The target was lysozyme, with the sequence: MALDTTQTGAIAPAFALLPAKMAGKRATVMLLAIGLQESRLQFRRQIGGPARGLWQFEQAGGVRGVLTHPASRPHALEVCAARDVEPTAPAVYEALERDDVLAAAFARLLLWTDPKPLPALGQVQDAWDLYARVWRPGKPHPQTWEAIYAQALAAVQ

The starting minibinder had the sequence: DRAERRRRHAAILNEILREVMDASILSGDSPDELVEKARARGEEAVARGIVSAETLREFVARLRER

Predicted structure:
């Protein structure tokens, strides 16, 4: 249920704001898996802490990263304009809690900052390595990833 | 001080929520079930004096707003 609503309500609309090459099943699986790992696709605010949105962005971390990296910045500016959000770290950070489309677009653009191609469907360990490298979770939970990835993969097939 | 204490209590409650979310991967808990499990675990922490009842109530209320 959350997988379906996130795909149709956030990920697909976000991909419509990005170049077509950034869309597709490989990207969808990654966003679903990361969202499940980070928030179970349900919680948009870390209460008492800094993380915001379904992909649990921090202002000085992933948000600033997407806005400043040469590969992602031009697309981030276009996404912000399309979502009626100022293209600044504070403004994007404040909007992520209430705009899942913005959040999914930024999650996709954060992955875009990584130089490796997205893993093929089913490459569970490569998918974990990409997630861990890009999100750099302070407390990684690798023990849940196999089950999470299987759910995300099933949702796109 | 009071602000620091609230931050520490929120960190404890966030760890409880993470544990509940990890356990729910295979069980498929609904949002309401996740929040209730986190609340129940938080009540145990309140009973042990680890977090305040007021902080737990605020935490749960904010989770239900999602």
């Amino acid at each position: 249920m959350a997988l379906d609503t996130t795909q149709t309500g956030a990920i697909a609309p976000a991909f419509a704001l990005l170049p077509a090459k950034m869309a597709g099943k490989r990207a969808t699986v990654m966003l679903l898996a990361i969202g499940l790992q980070e928030s179970r696709l349900q919680f948009r605010r870390q209460i008492g802490g800094p993380a915001r949105g379904l992909w649990q962005f921090e202002q000085a971390g992933g948000v600033r990263g997407v806005l400043t990296h040469p590969a992602s910045r031009p697309h981030a500016l276009e996404v912000c304009a399309a979502r009626d959000v100022e293209p600044t770290a504070p403004a994007v950070y404040e909007a992520l809690e209430r705009d899942d489309v913005l959040a999914a677009a930024f999650a996709r653009l954060l992955l875009w900052t990584d130089p490796k191609p997205l893993p093929a469907l089913g490459q569970v360990q490569d998918a974990w390595d990409l997630y861990a490298r890009v999100w750099r979770p302070g407390k990684p939970h690798p023990q849940t990833w196999e089950a999470i990835y299987a759910q995300a993969l099933a949702a796109v097939q | 001080d009071r602000a620091e204490r609230r931050r520490r209590h929120a960190a404890i409650l966030n760890e409880i929520l993470r544990e509940v979310m990890d356990a729910s991967i295979l069980s498929g808990d609904s949002p309401d079930e996740l929040v209730e499990k986190a609340r129940a675990r938080g009540e145990e922490a309140v009973a042990r004096g680890i977090v305040s009842a007021e902080t737990l109530r605020e935490f749960v209320a904010r989770l239900r707003e999602r």

Every structure and every effect on binding described here was predicted by computation rather than measured.

## Round 1: S24W

The substitution S24W, in the binder's first helix, was predicted to be tolerated. Serine had formed a hydrogen bond with target R40, whereas tryptophan only grazed that residue, suggesting that the bond contributed little. The starting sequence remained the working design.

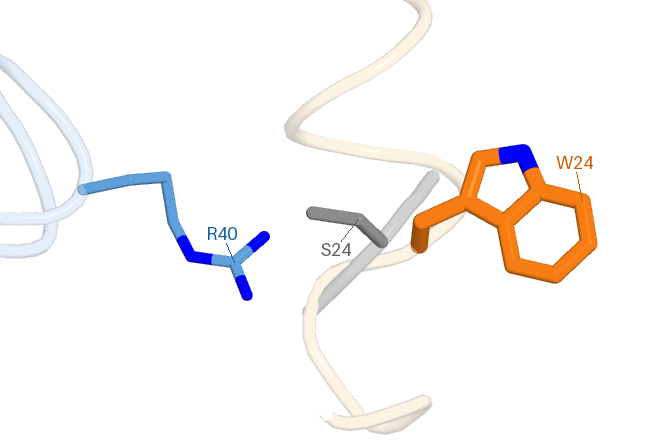
S24W beside target R40, with the old side chain in gray, the new one in orange and the target residue in blue. Only one of the repeated predictions is pictured each time, with dashes for its possible hydrogen bonds; the description keeps to bonds found in a majority of the models.

## Round 2: S24A

With S24A, predicted affinity was essentially unchanged, and serine was retained. Alanine gave up the hydrogen bond to target R40 and made no consistent contact, while binder I25 lost its packing against target A147. Position 24 thus appeared to accept both large and small side chains.

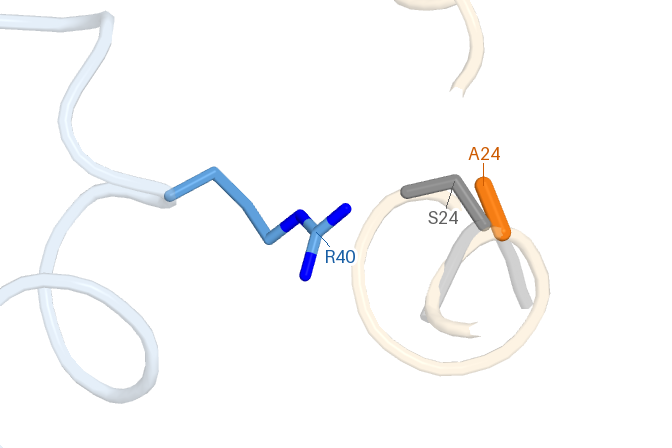
S24A beside target R40.

## Round 3: M21I

M21I, also in the first helix, was predicted to be damaging and was not kept. Methionine had rested against target R40 and F43, but the variant could not be placed reliably on the target. The shorter, branched isoleucine may have lacked the reach and flexibility to fill the same space.

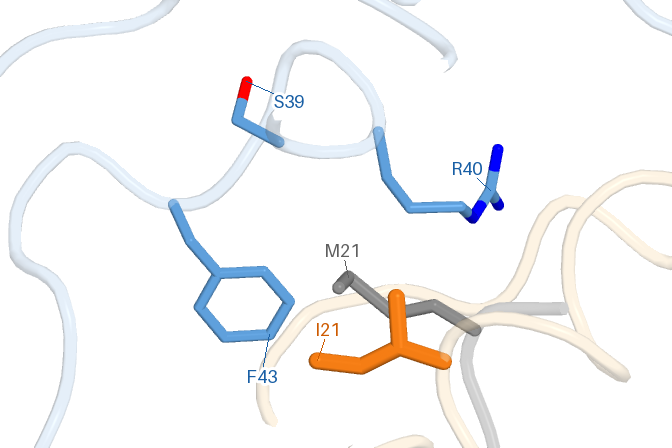
M21I with target S39, R40 and F43.

## Round 4: E15Y and D22Y

Together, E15Y and D22Y gave a predicted loss, and both were discarded. In the first helix, E15 had formed a salt bridge with target K139, while D22 had hydrogen-bonded to target H141 and packed against T144. The variant had no dependable modelled orientation. Exchanging acids for bulky rings plausibly disrupted these polar pairings, although the effects could not be separated.

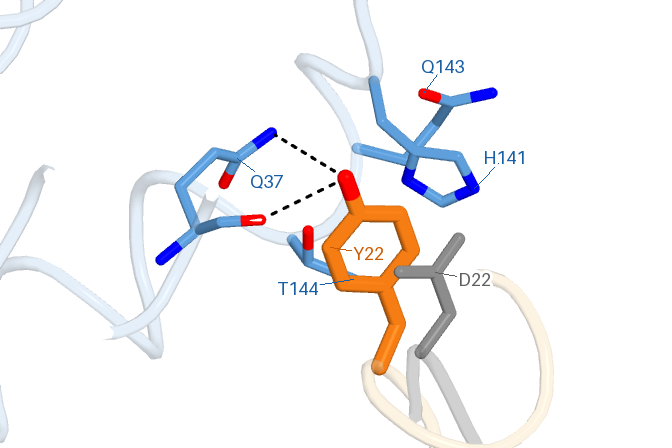
D22Y with target Q37, H141, Q143 and T144.

## Round 5: R62D

Predicted affinity was lower with R62D, in the third helix, so arginine stayed. It had lain against target I47, close to the positive charge of target R45. Aspartate might have been expected to relieve that repulsion, yet no convincing complex emerged. Packing by the long arginine side chain perhaps mattered more than its charge.

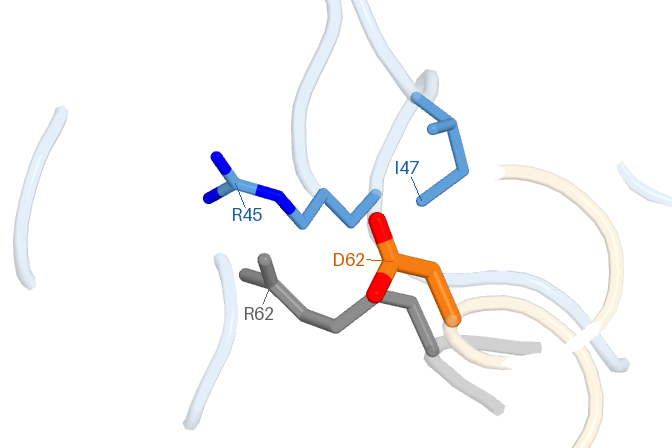
R62D with target R45 and I47.

## Round 6: P31A

P31A, in the second helix, was predicted to be advantageous and entered the working design. Proline and alanine both packed against target Q42, so the contacts did not explain the difference. Alanine may have let the helix settle more comfortably than the rigid proline ring allowed.

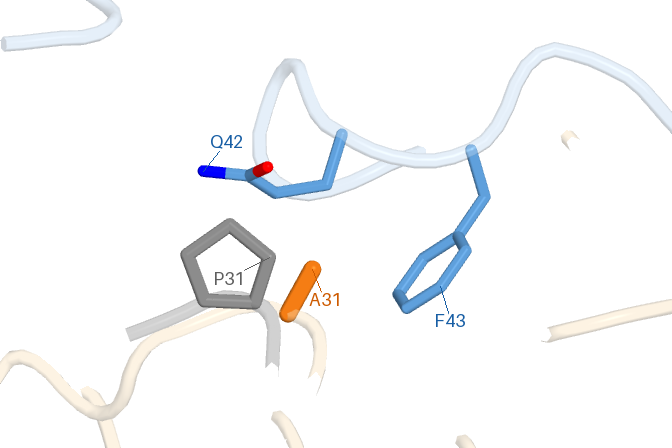
P31A with target Q42 and F43.

## Round 7: L63F

In the third helix, L63F produced a predicted loss and was set aside. Leucine had nestled against target F43 and I47, whereas the variant's position on the target was uncertain. Because phenylalanine is also hydrophobic, the likely difficulty was the size or shape of its ring.

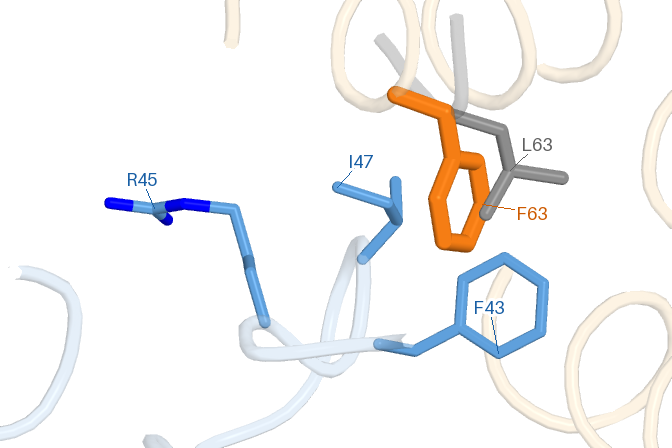
L63F with target F43, R45 and I47.

## Round 8: L63E

L63E was predicted to be severely damaging, and leucine was again retained. No reliable bound arrangement was obtained. Glutamate would have brought a charge to the nonpolar surface of target F43 and I47, where the cost of shedding water could explain a larger penalty than that of phenylalanine.

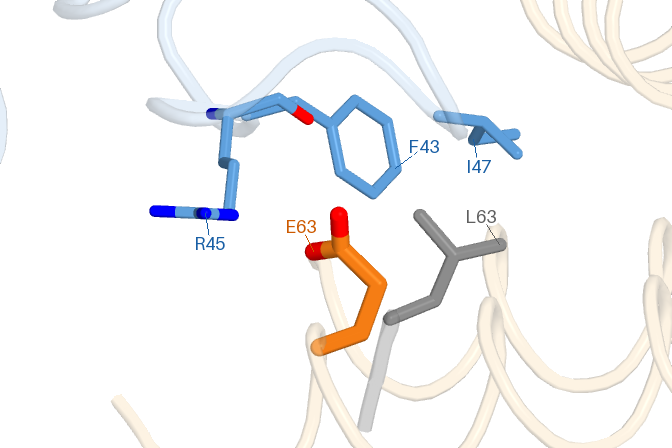
L63E with target F43, R45 and I47.

## Round 9: S24D and R66L

Combining S24D with R66L lowered predicted affinity, and neither was carried forward. At binder position 24, the hydrogen bond to target R40 became a salt bridge. At the binder's C-terminus, arginine had sat near the similarly charged target R44, while leucine packed against target R45. Both changes looked favorable locally, so the contacts left the loss unexplained, and it could not be assigned to either substitution.

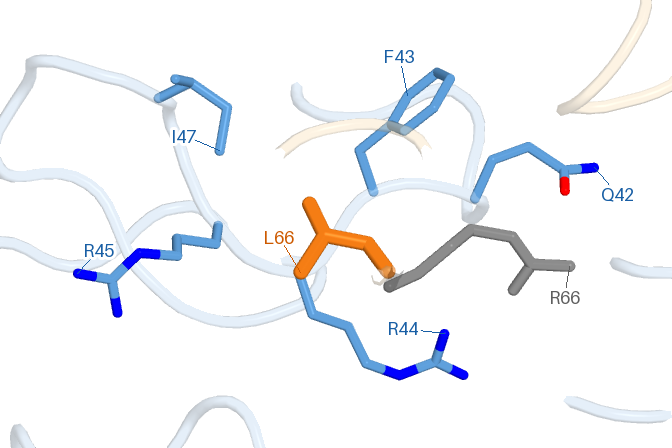
R66L with target Q42, F43, R44, R45 and I47.

## Round 10: I25V

I25V, in the first helix, brought a predicted gain and was adopted. Valine preserved the packing against target I148 and the backbone hydrogen bond to Q151, but contacted A147 in place of T144. Nearby, binder D22 gained a salt bridge with target R40 and a hydrogen bond to Q143. Binder S24 lost its bond to R40, and binder R18 approached that positive charge. The smaller side chain may have allowed the helix to seat better overall.

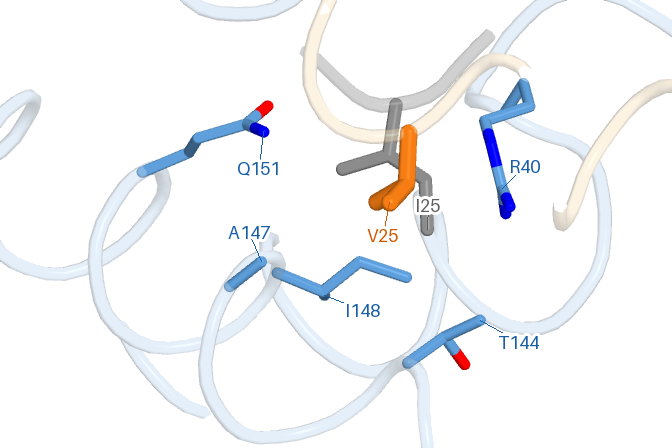
I25V with target R40, T144, A147, I148 and Q151.

## Round 11: R62Y

A large predicted loss followed R62Y, which was rejected. Tyrosine maintained the contact with target I47, packed against R45 and hydrogen-bonded to E97, while binder D22 lost its bond to target Q143. These contacts did not readily account for so large an effect. Taken with R62D, the result suggested that the site suited a long, flexible side chain despite the neighboring positive charge.

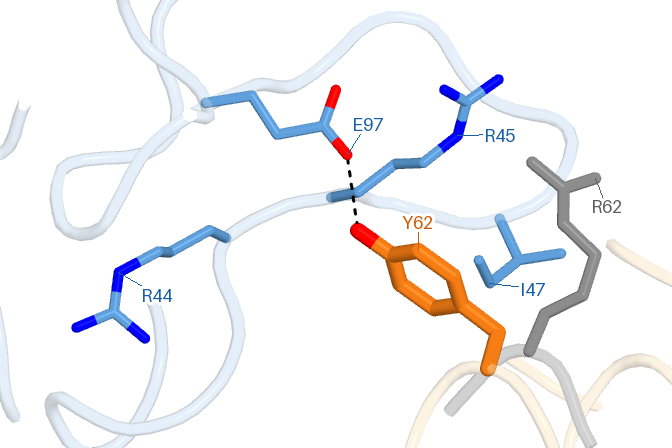
R62Y with target R44, R45, I47 and E97.

## Round 12: A10L

Predicted affinity was higher with A10L, which joined the working design. Alanine, in the first helix, had scarcely reached target I47 and G48, whereas leucine packed against G48. Glycine leaves its backbone accessible, and the longer nonpolar side chain probably covered that part of the target loop more fully.

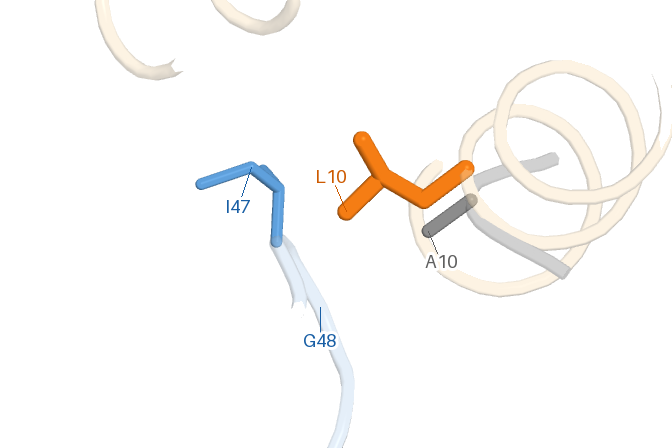
A10L with target I47 and G48.

## Round 13: L34D

The second-helix substitution L34D was predicted to be damaging and was dropped. It traded packing against target F43 for a salt bridge with target R40. The new charge pair apparently could not compensate for removing hydrophobic cover from the aromatic ring.

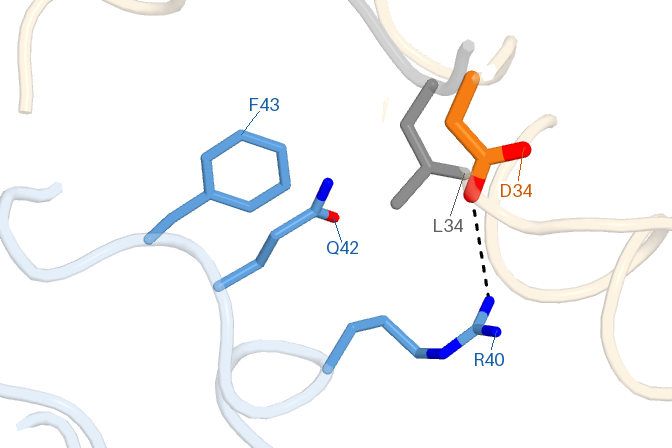
L34D with target R40, Q42 and F43.

## Round 14: L17F and L34M

L17F and L34M jointly yielded a predicted gain, and both were kept. In the first helix, L17 had only brushed target F43, whereas phenylalanine packed against it. Methionine at binder position 34 maintained the F43 contact and also reached target R40. Meanwhile, binder M21 lost its packing against F43 and its backbone hydrogen bond to R40. The pair may have enclosed F43 more snugly, but neither substitution was tested alone.

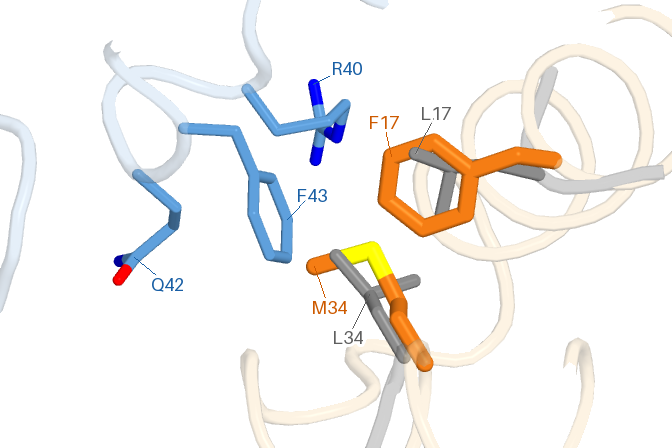
L17F and L34M with target R40, Q42 and F43.

## Round 15: E15W and R18Y

The first-helix pair E15W and R18Y reduced predicted affinity, leaving the working design unchanged. E15 had packed against target K139 and formed a salt bridge with it, but tryptophan made only glancing contact. R18 had hydrogen-bonded to the backbone of target Q37 and E38, and had both bonded to and rested against H141. Tyrosine merely skimmed target Q46 and K139. Loss of this polar network was the probable cause, with each substitution's share unknown.

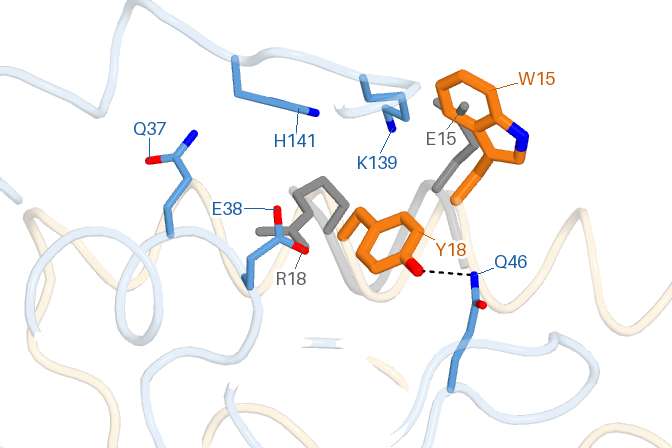
E15W and R18Y with target Q37, E38, Q46, K139 and H141.

## Round 16: R66S

R66S was predicted to be neutral and was not adopted. In the working design, the terminal arginine lay against target F43, which serine hardly reached. That contact therefore seemed dispensable, perhaps because other binder residues already covered the ring.

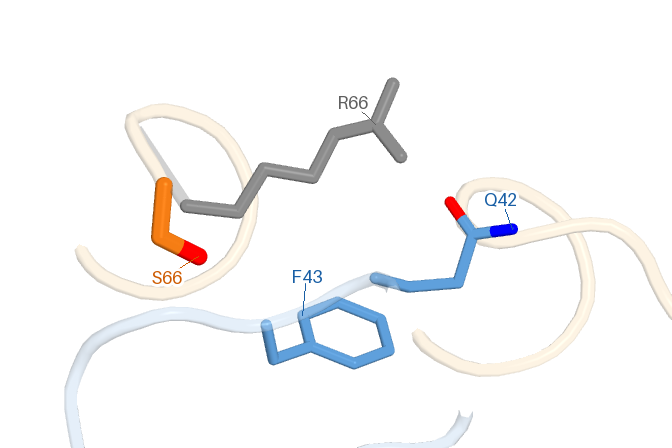
R66S with target Q42 and F43.

## The final design and the target's preferences

The best design overall was the working design from round 14, carrying A10L, L17F, I25V, P31A and L34M. Its predicted affinity was far higher than that of the starting design, and its interface was modelled with confidence.

Its sequence was: DRAERRRRHLAILNEIFREVMDASVLSGDSADEMVEKARARGEEAVARGIVSAETLREFVARLRER

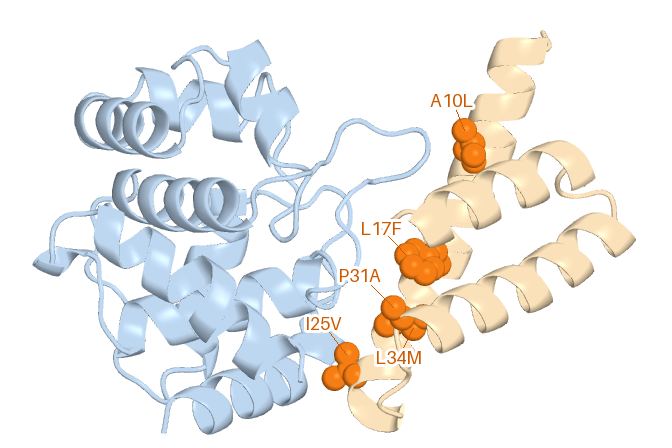
The final complex, with the target in pale blue, the binder in pale orange and side chains that differ from the start as orange spheres.

The predictions favored a well-fitted nonpolar surface around target F43 and I47. Binder F17, A31, M34 and V35 surrounded F43, while binder F59, R62 and L63 covered I47, whose backbone hydrogen-bonded to binder N14. Of these, N14, V35 and F59 were never varied. Shape appeared to matter alongside hydrophobicity: methionine was preferred to isoleucine at position 21, beside target R40, and valine to isoleucine at 25, against target T144, A147 and I148. Alanine was preferred to proline at 31, and leucine to alanine at 10, although L10 was not among the final model's main contacts.

The predictions also favored charged partners along the first helix, with E15 facing target K139, R18 reaching the backbone of target Q37 and E38, and D22 bonding to target H141. They disfavored the paired aromatic replacements of these residues, acids at the hydrophobic positions 34 and 63, phenylalanine at 63, and aspartate or tyrosine in place of R62. Positions 24 and 66 tolerated the single substitutions tried, though not S24D and R66L together. Across the series, an added salt bridge or hydrogen bond did not ensure a predicted gain, and the favored substitutions adjusted nonpolar side chains while leaving these charged partners in place.